A tyrosine on a β-strand, with a methionine close beside it, marked the site examined on a carboxypeptidase regulatory-like domain-containing protein from Planctomycetaceae. The binder was a largely helical, 77-residue minibinder. Nothing was measured experimentally, and all structures and effects on binding were computed predictions.

Target sequence: MLGNFPSRELLVSSCLFLLVGCGGSPDTGPELVDAGGTVKLSGEPLAHADLYFMPAAGTSGIGGTARSDESGNFTVNYGRGGTGLPAGNYVVTVSQRLMPDGTPVAVDDDRDPIESPAKEQLPEKYSNAEKSKVQAVVQPGQAIQIDLE

Starting binder sequence: GSSSSSFSSSEKRKIRKQAEKFEKNKKKKSRRKLRKEINKFLKEIKKDPGAKKFYKQYKRIPNIDNIIIYLKILAAQ

Predicted starting complex, target first:
């Protein structure tokens, strides 16, 4: 008598298998979280720096870019568009290119950079994608702090 | 976001092969000549709306070694 009730529940479970196949495909793009913070050089805010976030092993997506403001604050834009990054670990390159008059290279500058008079202000170890040891952790609700020596 | 993948599997393979070709050509061509070839290829990537912002950043990078690495990352996704 007691063994018959589980058999009916198993038959109902078999019918539920047929319902699982009706869902649509999930969005293939990774979820983005807000990614922003500060960048400093030797304890001072680093203005007008270009930051490139490259996903480390285990991190989804293609990374993103940012430019720091006068106070060294930045917000990352995802490489395919939108604001933010997938949560995870990143290797970061940091570049600051200034014109001879000390002004930053404009974000809409159309010049071939080989023809630009702008000069890199930072040590090559920060701006070279193969050499950079700068790391960032991207998590919801956590500001990124990048401290260059 | 809800945006779909910017590149098909065949486009990703094309980007990967082109990045490897640029890397091999670093020894065969002047950096100025190779940069012009890279710039031409970056304009082709720009045709994909999902890559337009990344194109604007790539064109500003003077270091071609970095651009090649970023193209490989783009192709891996």
């Amino acid at each position: 008598m007691l063994g018959n009730f589980p058999s009916r529940e198993l038959l109902v479970s078999s019918c539920l298998f047929l319902l699982v196949g009706c869902g649509g495909s999930p969005d293939t793009g990774p979820e983005l979280v807000d990614a922003g913070g500060t960048v400093k050089l030797s304890g001072e805010p680093l203005a007008h720096a270009d930051l490139y976030f490259m996903p480390a092993a285990g991190t989804s997506g293609i990374g993103g870019t940012a430019r720091s403001d006068e106070s060294g604050n930045f917000t990352v834009n995802y490489g395919r568009g939108g604001t933010g990054l997938p949560a995870g670990n990143y290797v970061v390159t940091v570049s600051q290119r200034l014109m001879p008059d000390g002004t930053p290279v404009a974000v809409d500058d159309d010049r071939d950079p080989i023809e630009s008079p702008a000069k890199e202000q930072l040590p090559e170890k920060y701006s070279n994608a193969e050499k950079s040891k700068v790391q960032a952790v991207v998590q919801p609700g956590q500001a990124i702090q990048i401290d260059l020596e | 976001g809800s945006s779909s993948s910017s590149f098909s599997s065949s486009e990703k393979r094309k980007i990967r092969k082109q990045a490897e070709k640029f890397e091999k050509n670093k020894k065969k061509k002047s950096r100025r000549k190779l940069r012009k070839e890279i710039n031409k290829f970056l304009k082709e990537i720009k045709k994909d709306p999902g890559a337009k912002k990344f194109y604007k950043q790539y064109k500003r990078i003077p270091n071609i070694d970095n651009i090649i690495i970023y193209l490989k990352i783009l192709a891996a996704q």

In the starting model, the binder's fourth helix lay across target Y52, M54, I62 and A129. Its third helix and the following loop reached target D50, Y52, T65, V107 and D110, while its second helix met the stretch from target D112 to E115. Each candidate was made from, and compared with, the working design, meaning the best design up to that point.

The first candidate changed R to K at position 32, where the arginine of the second helix formed a salt bridge with target E115. Its predicted affinity stayed about level, and the substitution was not kept. The lysine held no steady contact, and hydrogen bonds from binder Q57 and Y70 also lapsed. Although the charge was conserved, the bridge was not, which suggested that it contributed little here.

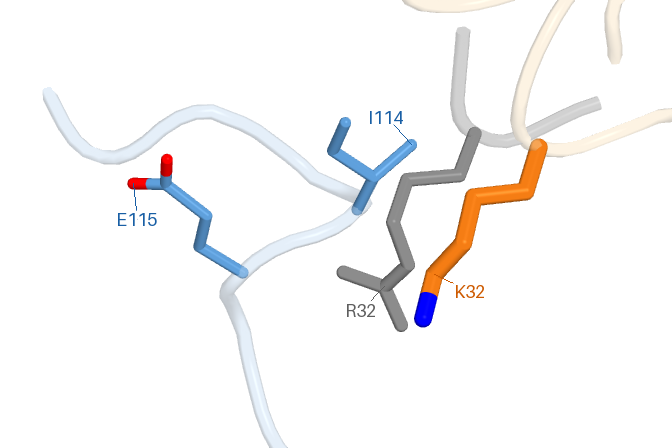
R to K at position 32 near target I114 and E115, with the old side chain in gray, the new one in orange and target residues in blue. The close-ups each come from a single predicted structure, whose polar contacts are dashed; the text follows the consensus of the predictions, so the two can differ.

The second candidate combined R to F at position 60 with Y to F at position 70. R60, in the third helix, paired with target D50 and rested on V107, close to the like-charged R67. Y70, in the fourth, lay on target Y52 and M54 and hydrogen-bonded to T93. A large loss of affinity was predicted. The binder shifted, F60 only grazed target P113, and F70 had no stable partner. Both polar groups had gone at once, so this result alone could not apportion the loss.

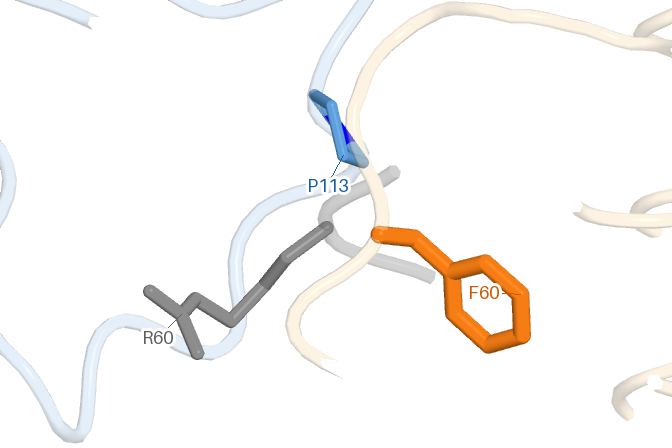
R to F at position 60 near target P113, with the old binder overlaid on the new pose.

Next came Y to Q at position 70 and L to K at position 74, replacing fourth-helix residues that covered target Y52 and M54, and I62, respectively. Computed affinity declined steeply, and no reliable binding pose emerged. Polar side chains were probably ill suited to this nonpolar surface, although neither substitution was tested alone.

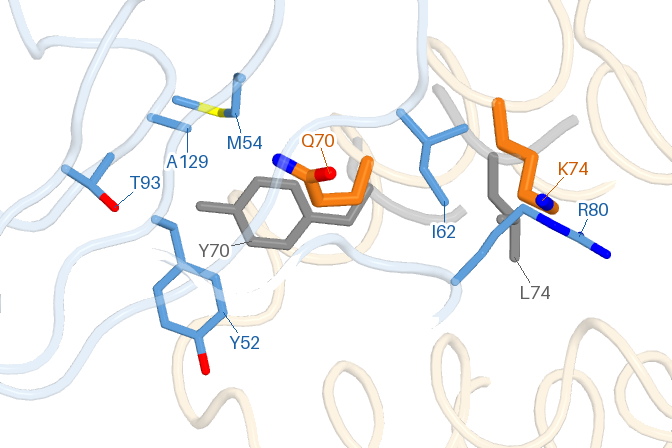
Y to Q at position 70 and L to K at position 74, with target Y52, M54, I62 and T93.

R to K at position 32, the partner of target E115, was then paired with N to A at position 66. N66, in the fourth helix, hydrogen-bonded to the backbone of target S127 and A129. The predicted interaction was far weaker than that of the working design. The binder could not be placed with confidence. Because the lysine alone had been neutral, suspicion fell on the alanine, whose methyl group could not hydrogen-bond to backbone.

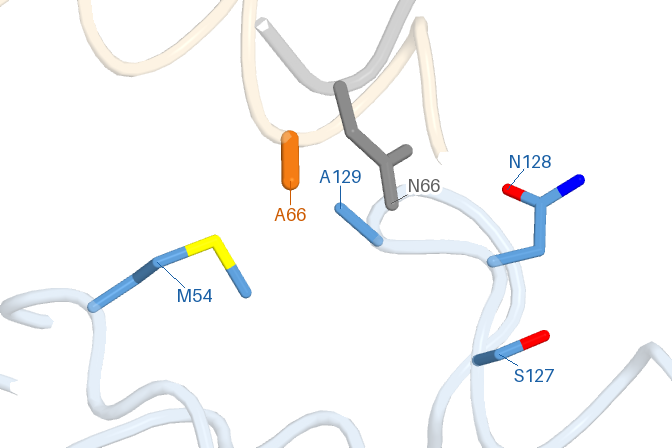
N to A at position 66, with target M54, S127, N128 and A129.

R to F at position 60 was also examined alone, removing the arginine that engaged target D50 and V107. Modelled binding appeared essentially unaffected, and the working design was unchanged. In a shifted pose, F60 brushed target V107, while binder K26 paired with target E130 and binder D65 bonded to target N128, possibly in compensation. The second candidate's loss therefore seemed to arise from F70 or from the combination.

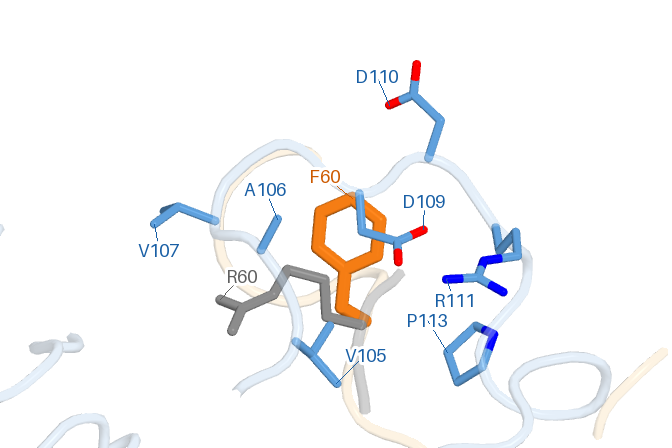
R to F at position 60, with target V107, D110 and P113.

The sixth candidate changed N to G at position 66, the residue bonded to the backbone of target S127 and A129. Its predicted affinity fell below that of the working design. Glycine made only glancing contact with target M54 and A129, the pose moved, and the links from binder R60 to target D50 and binder Y70 to target T93 were lost. Together with the alanine result, this suggested that the asparagine amide helped hold the helix in place.

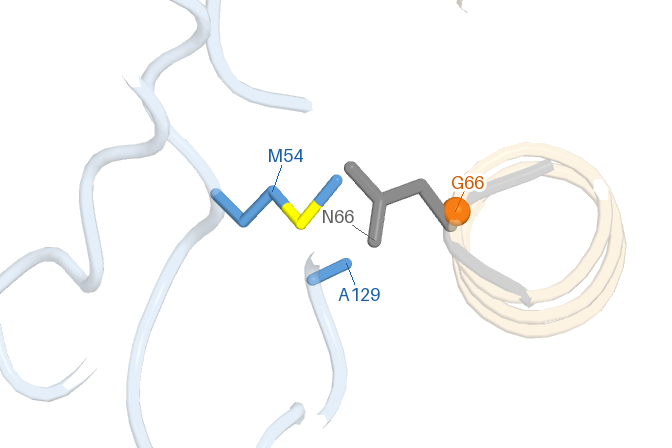
N to G at position 66 near target M54 and A129, with the old binder overlaid on the new pose.

The seventh changed F to T at position 54, a third-helix residue in marginal contact with target I62 and G79. This gave a large gain in predicted affinity and became the working design. T54 hydrogen-bonded to the backbone of target G79 through both its side chain and its main chain. Binder Q57 and R60 gained bonds to the backbone of target N77 and V107, respectively. A small hydroxyl-bearing residue probably let the helix approach a glycine-rich loop whose exposed backbone a phenyl ring could not satisfy.

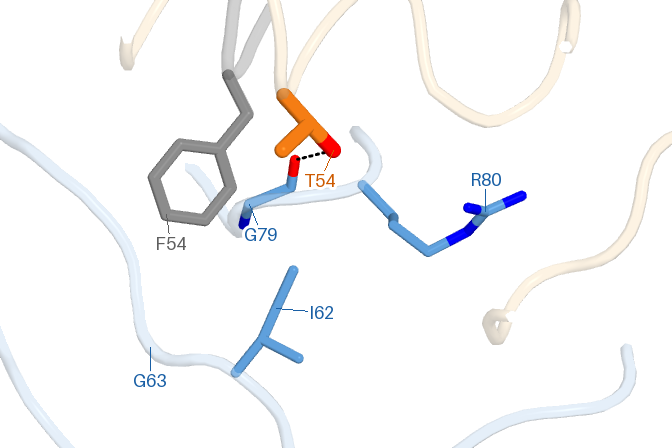
F to T at position 54, with target I62, G63, G79 and R80.

On this background, R to F at position 60 was tried again. The arginine now bonded to the backbone of target V107 as well as pairing with D50. Computed affinity declined sharply. F60 still lay against V107, but the binder moved, binder F7 and D48 left target R80, and binder R32 left target E115. A substitution tolerated earlier was thus costly here, perhaps because the new arrangement depended more on hydrogen bonding from this position.

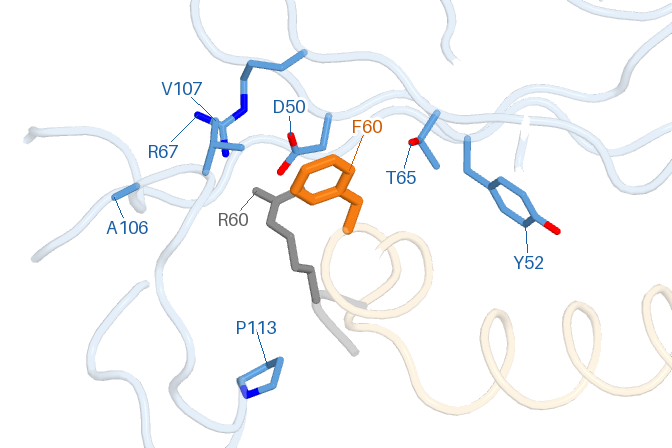
R to F at position 60, with target D50, Y52, R67 and V107.

The ninth candidate carried R to E at position 35 and K to Q at position 59. R35, in the second helix, paired with target D112 and lay on P113 and I114; K59, in the third, paired with target D110. The modelled interaction was much weaker. In a displaced pose, E35 retained only I114, while Q59 bonded to the target backbone from D109 to R111. Removing two positive charges and adding a negative one plausibly disfavored this acidic loop.

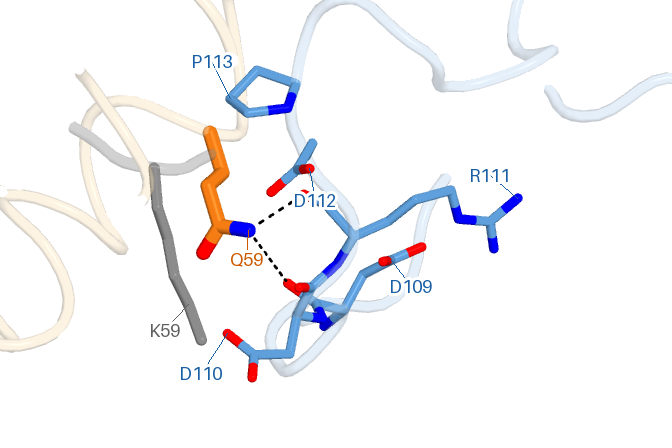
K to Q at position 59, with target D109 through P113.

Q to F at position 57 was combined with I to E at position 69. Q57, in the third helix, hydrogen-bonded to target T65 and the backbone of N77 and Y78; I69, in the fourth, rested on target A129 and E130. Predicted binding appeared diminished. F57 packed against target Y52, G64, T65 and G79, E69 kept only A129, and several contacts with target R80 lapsed. Either the lost hydrogen bonds or an acid placed near E130 could have been responsible.

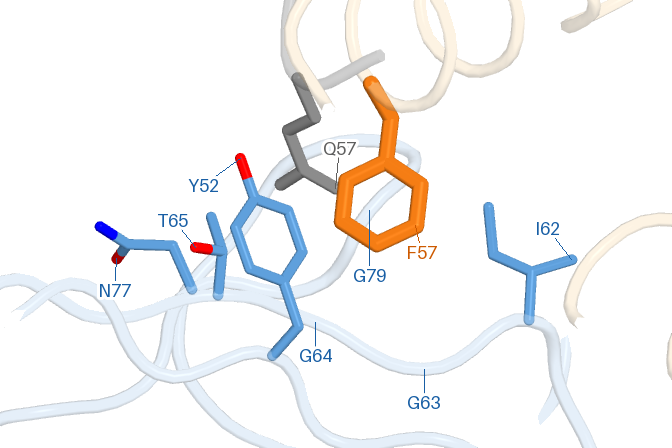
Q to F at position 57, with target Y52, G64, T65, N77 and G79.

The eleventh candidate changed R to A at position 35, which engaged target D112 to I114, and G to N at position 50, a loop residue whose backbone bonded to target R80. Its predicted affinity sank far below that of the working design. The pose shifted, A35 touched only I114, N50 had no lasting contact, and binder N39 lost its bond to target D112. The missing arginine was a plausible cause, but so was replacement of a flexible loop glycine.

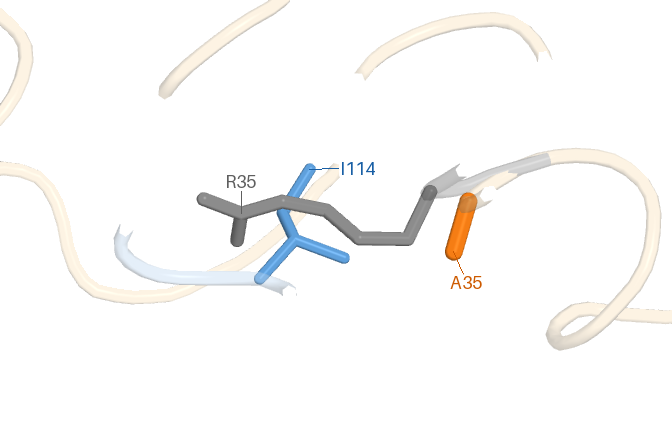
R to A at position 35 near target I114, with the old binder overlaid on the new pose.

R to E at position 31 was introduced with D to N at position 65. R31, in the second helix, only skimmed target I114, and D65, in the fourth, had no steady partner. Predicted affinity showed a gain, and both substitutions were carried forward. Neither residue acquired a contact, but the binder's N-terminal tail did: S2 and S4 paired with the backbone of target L32 and G29, and S6 settled on target D27. The contacts did not explain how these distant substitutions produced that change.

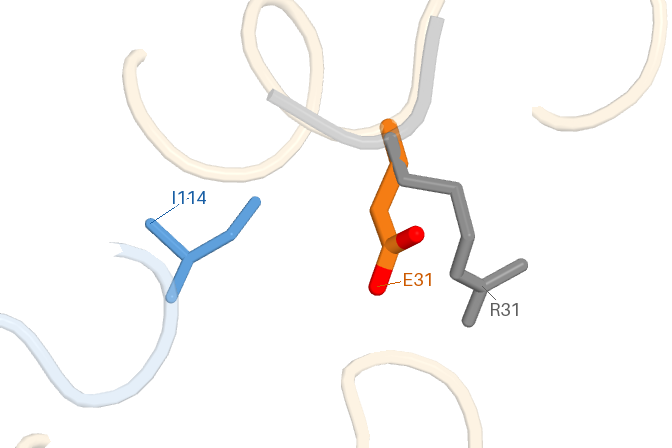
R to E at position 31, with target I114.

The thirteenth candidate carried S to Q at position 6 and R to Q at position 60. S6 bonded to target D27, and R60 to the backbone of target A106 and V107. Computed affinity held roughly steady, and neither substitution was adopted. Q6 bonded to the backbone of target P26 and T28, and Q60 to that of D109 and R111, while binder K59 lost its bridge to target D110. Position 60 apparently could do without a charge when it still donated hydrogen bonds to this loop, though Q6 may have masked a cost.

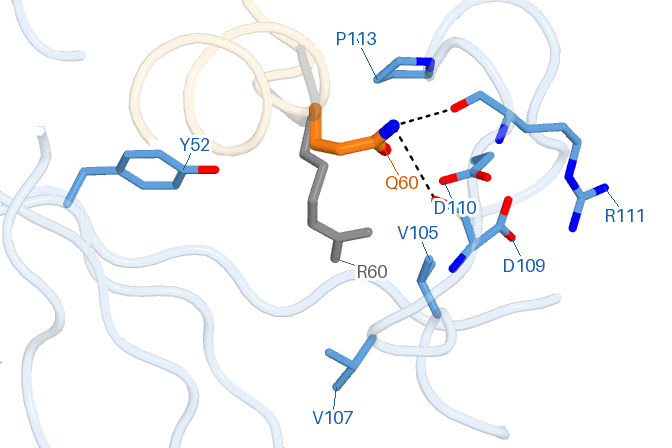
R to Q at position 60, with target V107, D109, D110 and R111.

R to Y at position 60 then replaced the same arginine, with its bonds to target A106 and V107. The interaction was predicted to be far weaker. Y60 scarcely reached target D110 and P113, the binder shifted, and tail residues S2 and S4 lost their backbone pairing. Despite its hydroxyl, the rigid ring seemed unable to reach the loop backbone as arginine and glutamine had.

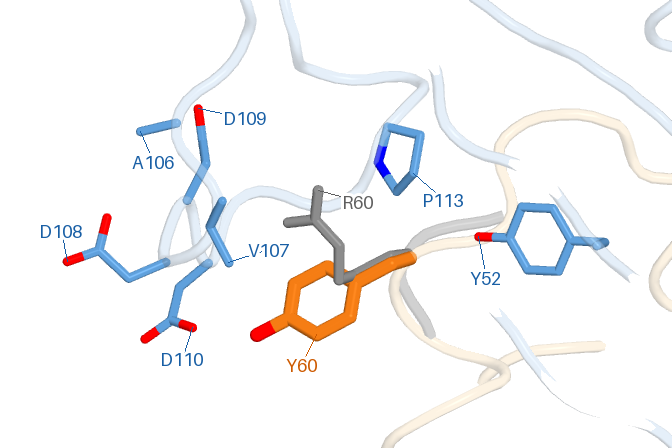
R to Y at position 60, with target A106, V107, D110 and P113.

R to F at position 60, again at the A106 and V107 contact, was coupled with Q to A at position 77. The binder's terminal Q77 bonded to the backbone of target G61 and lay on I62. Modelled binding appeared greatly diminished. F60 rested on target D110, A77 hardly met its former partners, and the tail pairing disappeared. This agreed with the other aromatic substitutions at position 60 made alongside T54, leaving the alanine's share unknown.

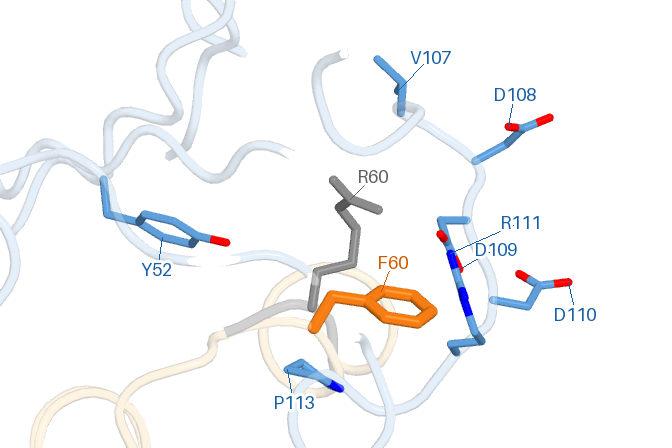
R to F at position 60, with target V107, D109, D110 and P113.

The sixteenth candidate changed S to G at position 3 and G to A at position 50. S3 lightly touched target T28 and P30 to L32, and G50 now only grazed target R80. Its predicted affinity dropped below that of the working design. G3 had no steady contact, A50 still grazed R80, and binder S2 and S4 lost their backbone pairing. Added tail flexibility or a more constrained loop at position 50 might have accounted for this.

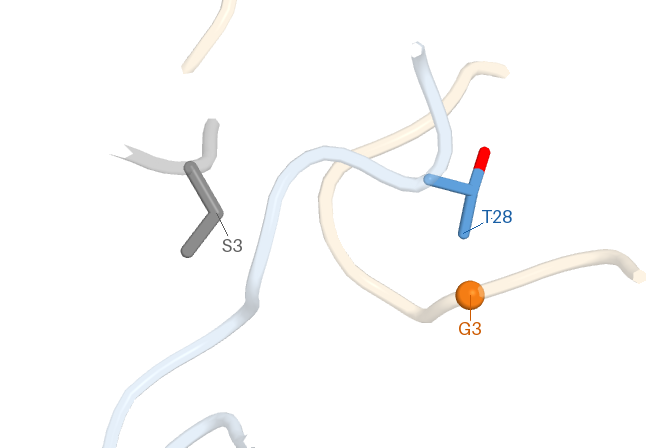
S to G at position 3 near target T28, with the old binder overlaid on the new pose.

L to F at position 74 altered the residue lying on target I62. A large loss of affinity was predicted. F74 kept that contact, but the tail pairing was lost, as was the bond from binder S5 to target R80. The local contacts offered no clear explanation, although the ring may have been too bulky.

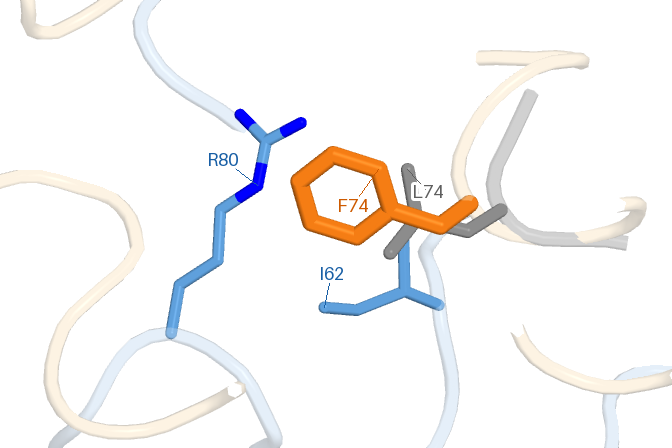
L to F at position 74, with target I62 and R80.

Y to L at position 70 removed the ring that covered target Y52, M54 and A129 and bonded to T93. Computed affinity held about steady, and the tyrosine was retained. L70 packed only on M54, and the tail pairing lapsed. The T93 bond thus seemed dispensable provided M54 stayed covered, which F70 had not achieved in its shifted pose. Loss of the tail pairing, likewise, did not always bring a penalty.

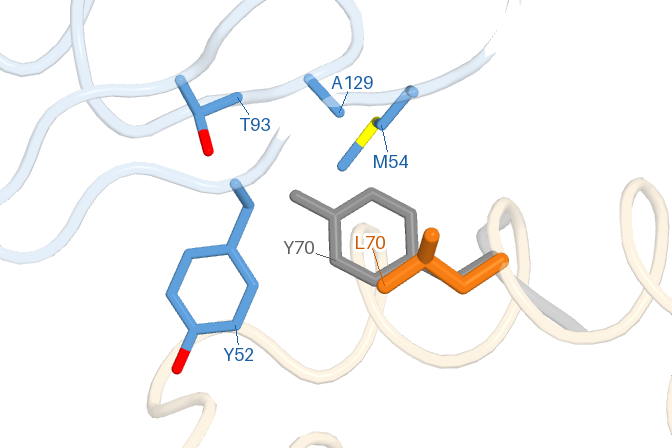
Y to L at position 70, with target Y52, M54, T93 and A129.

S to I at position 4 was combined with R to Q at position 35. S4 bonded to the backbone of target G29, P30 and R80 and lay on Y78, while R35 engaged target D112 to I114. The predicted interaction was far weaker. The pose moved, I4 touched only target T28, and Q35 only I114. Every replacement of R35 had now accompanied a large predicted loss and forfeited D112 and P113, which implicated the arginine even though it was never changed alone.

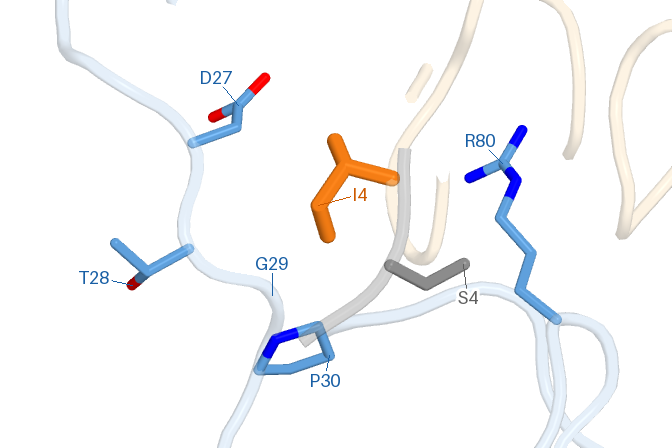
S to I at position 4, with target D27, T28, G29, P30 and R80.

The best design overall was the twelfth candidate, carrying F to T at position 54, R to E at position 31 and D to N at position 65. Its predicted binding was far stronger than that of the starting design, and its interface was modelled with confidence.

Final binder sequence: GSSSSSFSSSEKRKIRKQAEKFEKNKKKKSERKLRKEINKFLKEIKKDPGAKKTYKQYKRIPNINNIIIYLKILAAQ

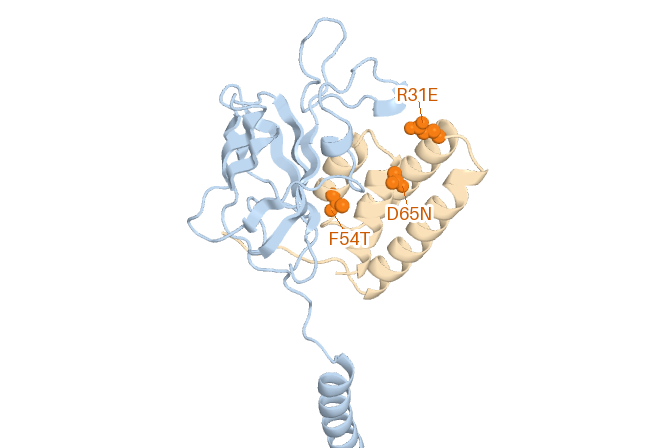
The final complex, with the target in pale blue, the binder in pale orange and side chains differing from the start as orange spheres.

Overall, the predictions favored a binder that hydrogen-bonded to the target's exposed loop backbone around a modest nonpolar patch. The clearest preferences were threonine at position 54 against target G79 and asparagine at position 66 against target S127 and A129. With T54 present, position 60 suited a flexible donor, arginine or possibly glutamine. The patch was served by tyrosine or leucine at position 70 over target M54 and by leucine at position 74 over target I62. Less direct evidence supported arginine at position 35 beside target D112, glutamine at position 57, glycine at position 50 and a serine-rich tail along target D27 to L32. The predictions argued against aromatic rings at positions 54 and 74, and at 60 once T54 was in place, as well as against truncating N66, making the nonpolar patch polar, or stripping positive charge from the face that met the acidic loop.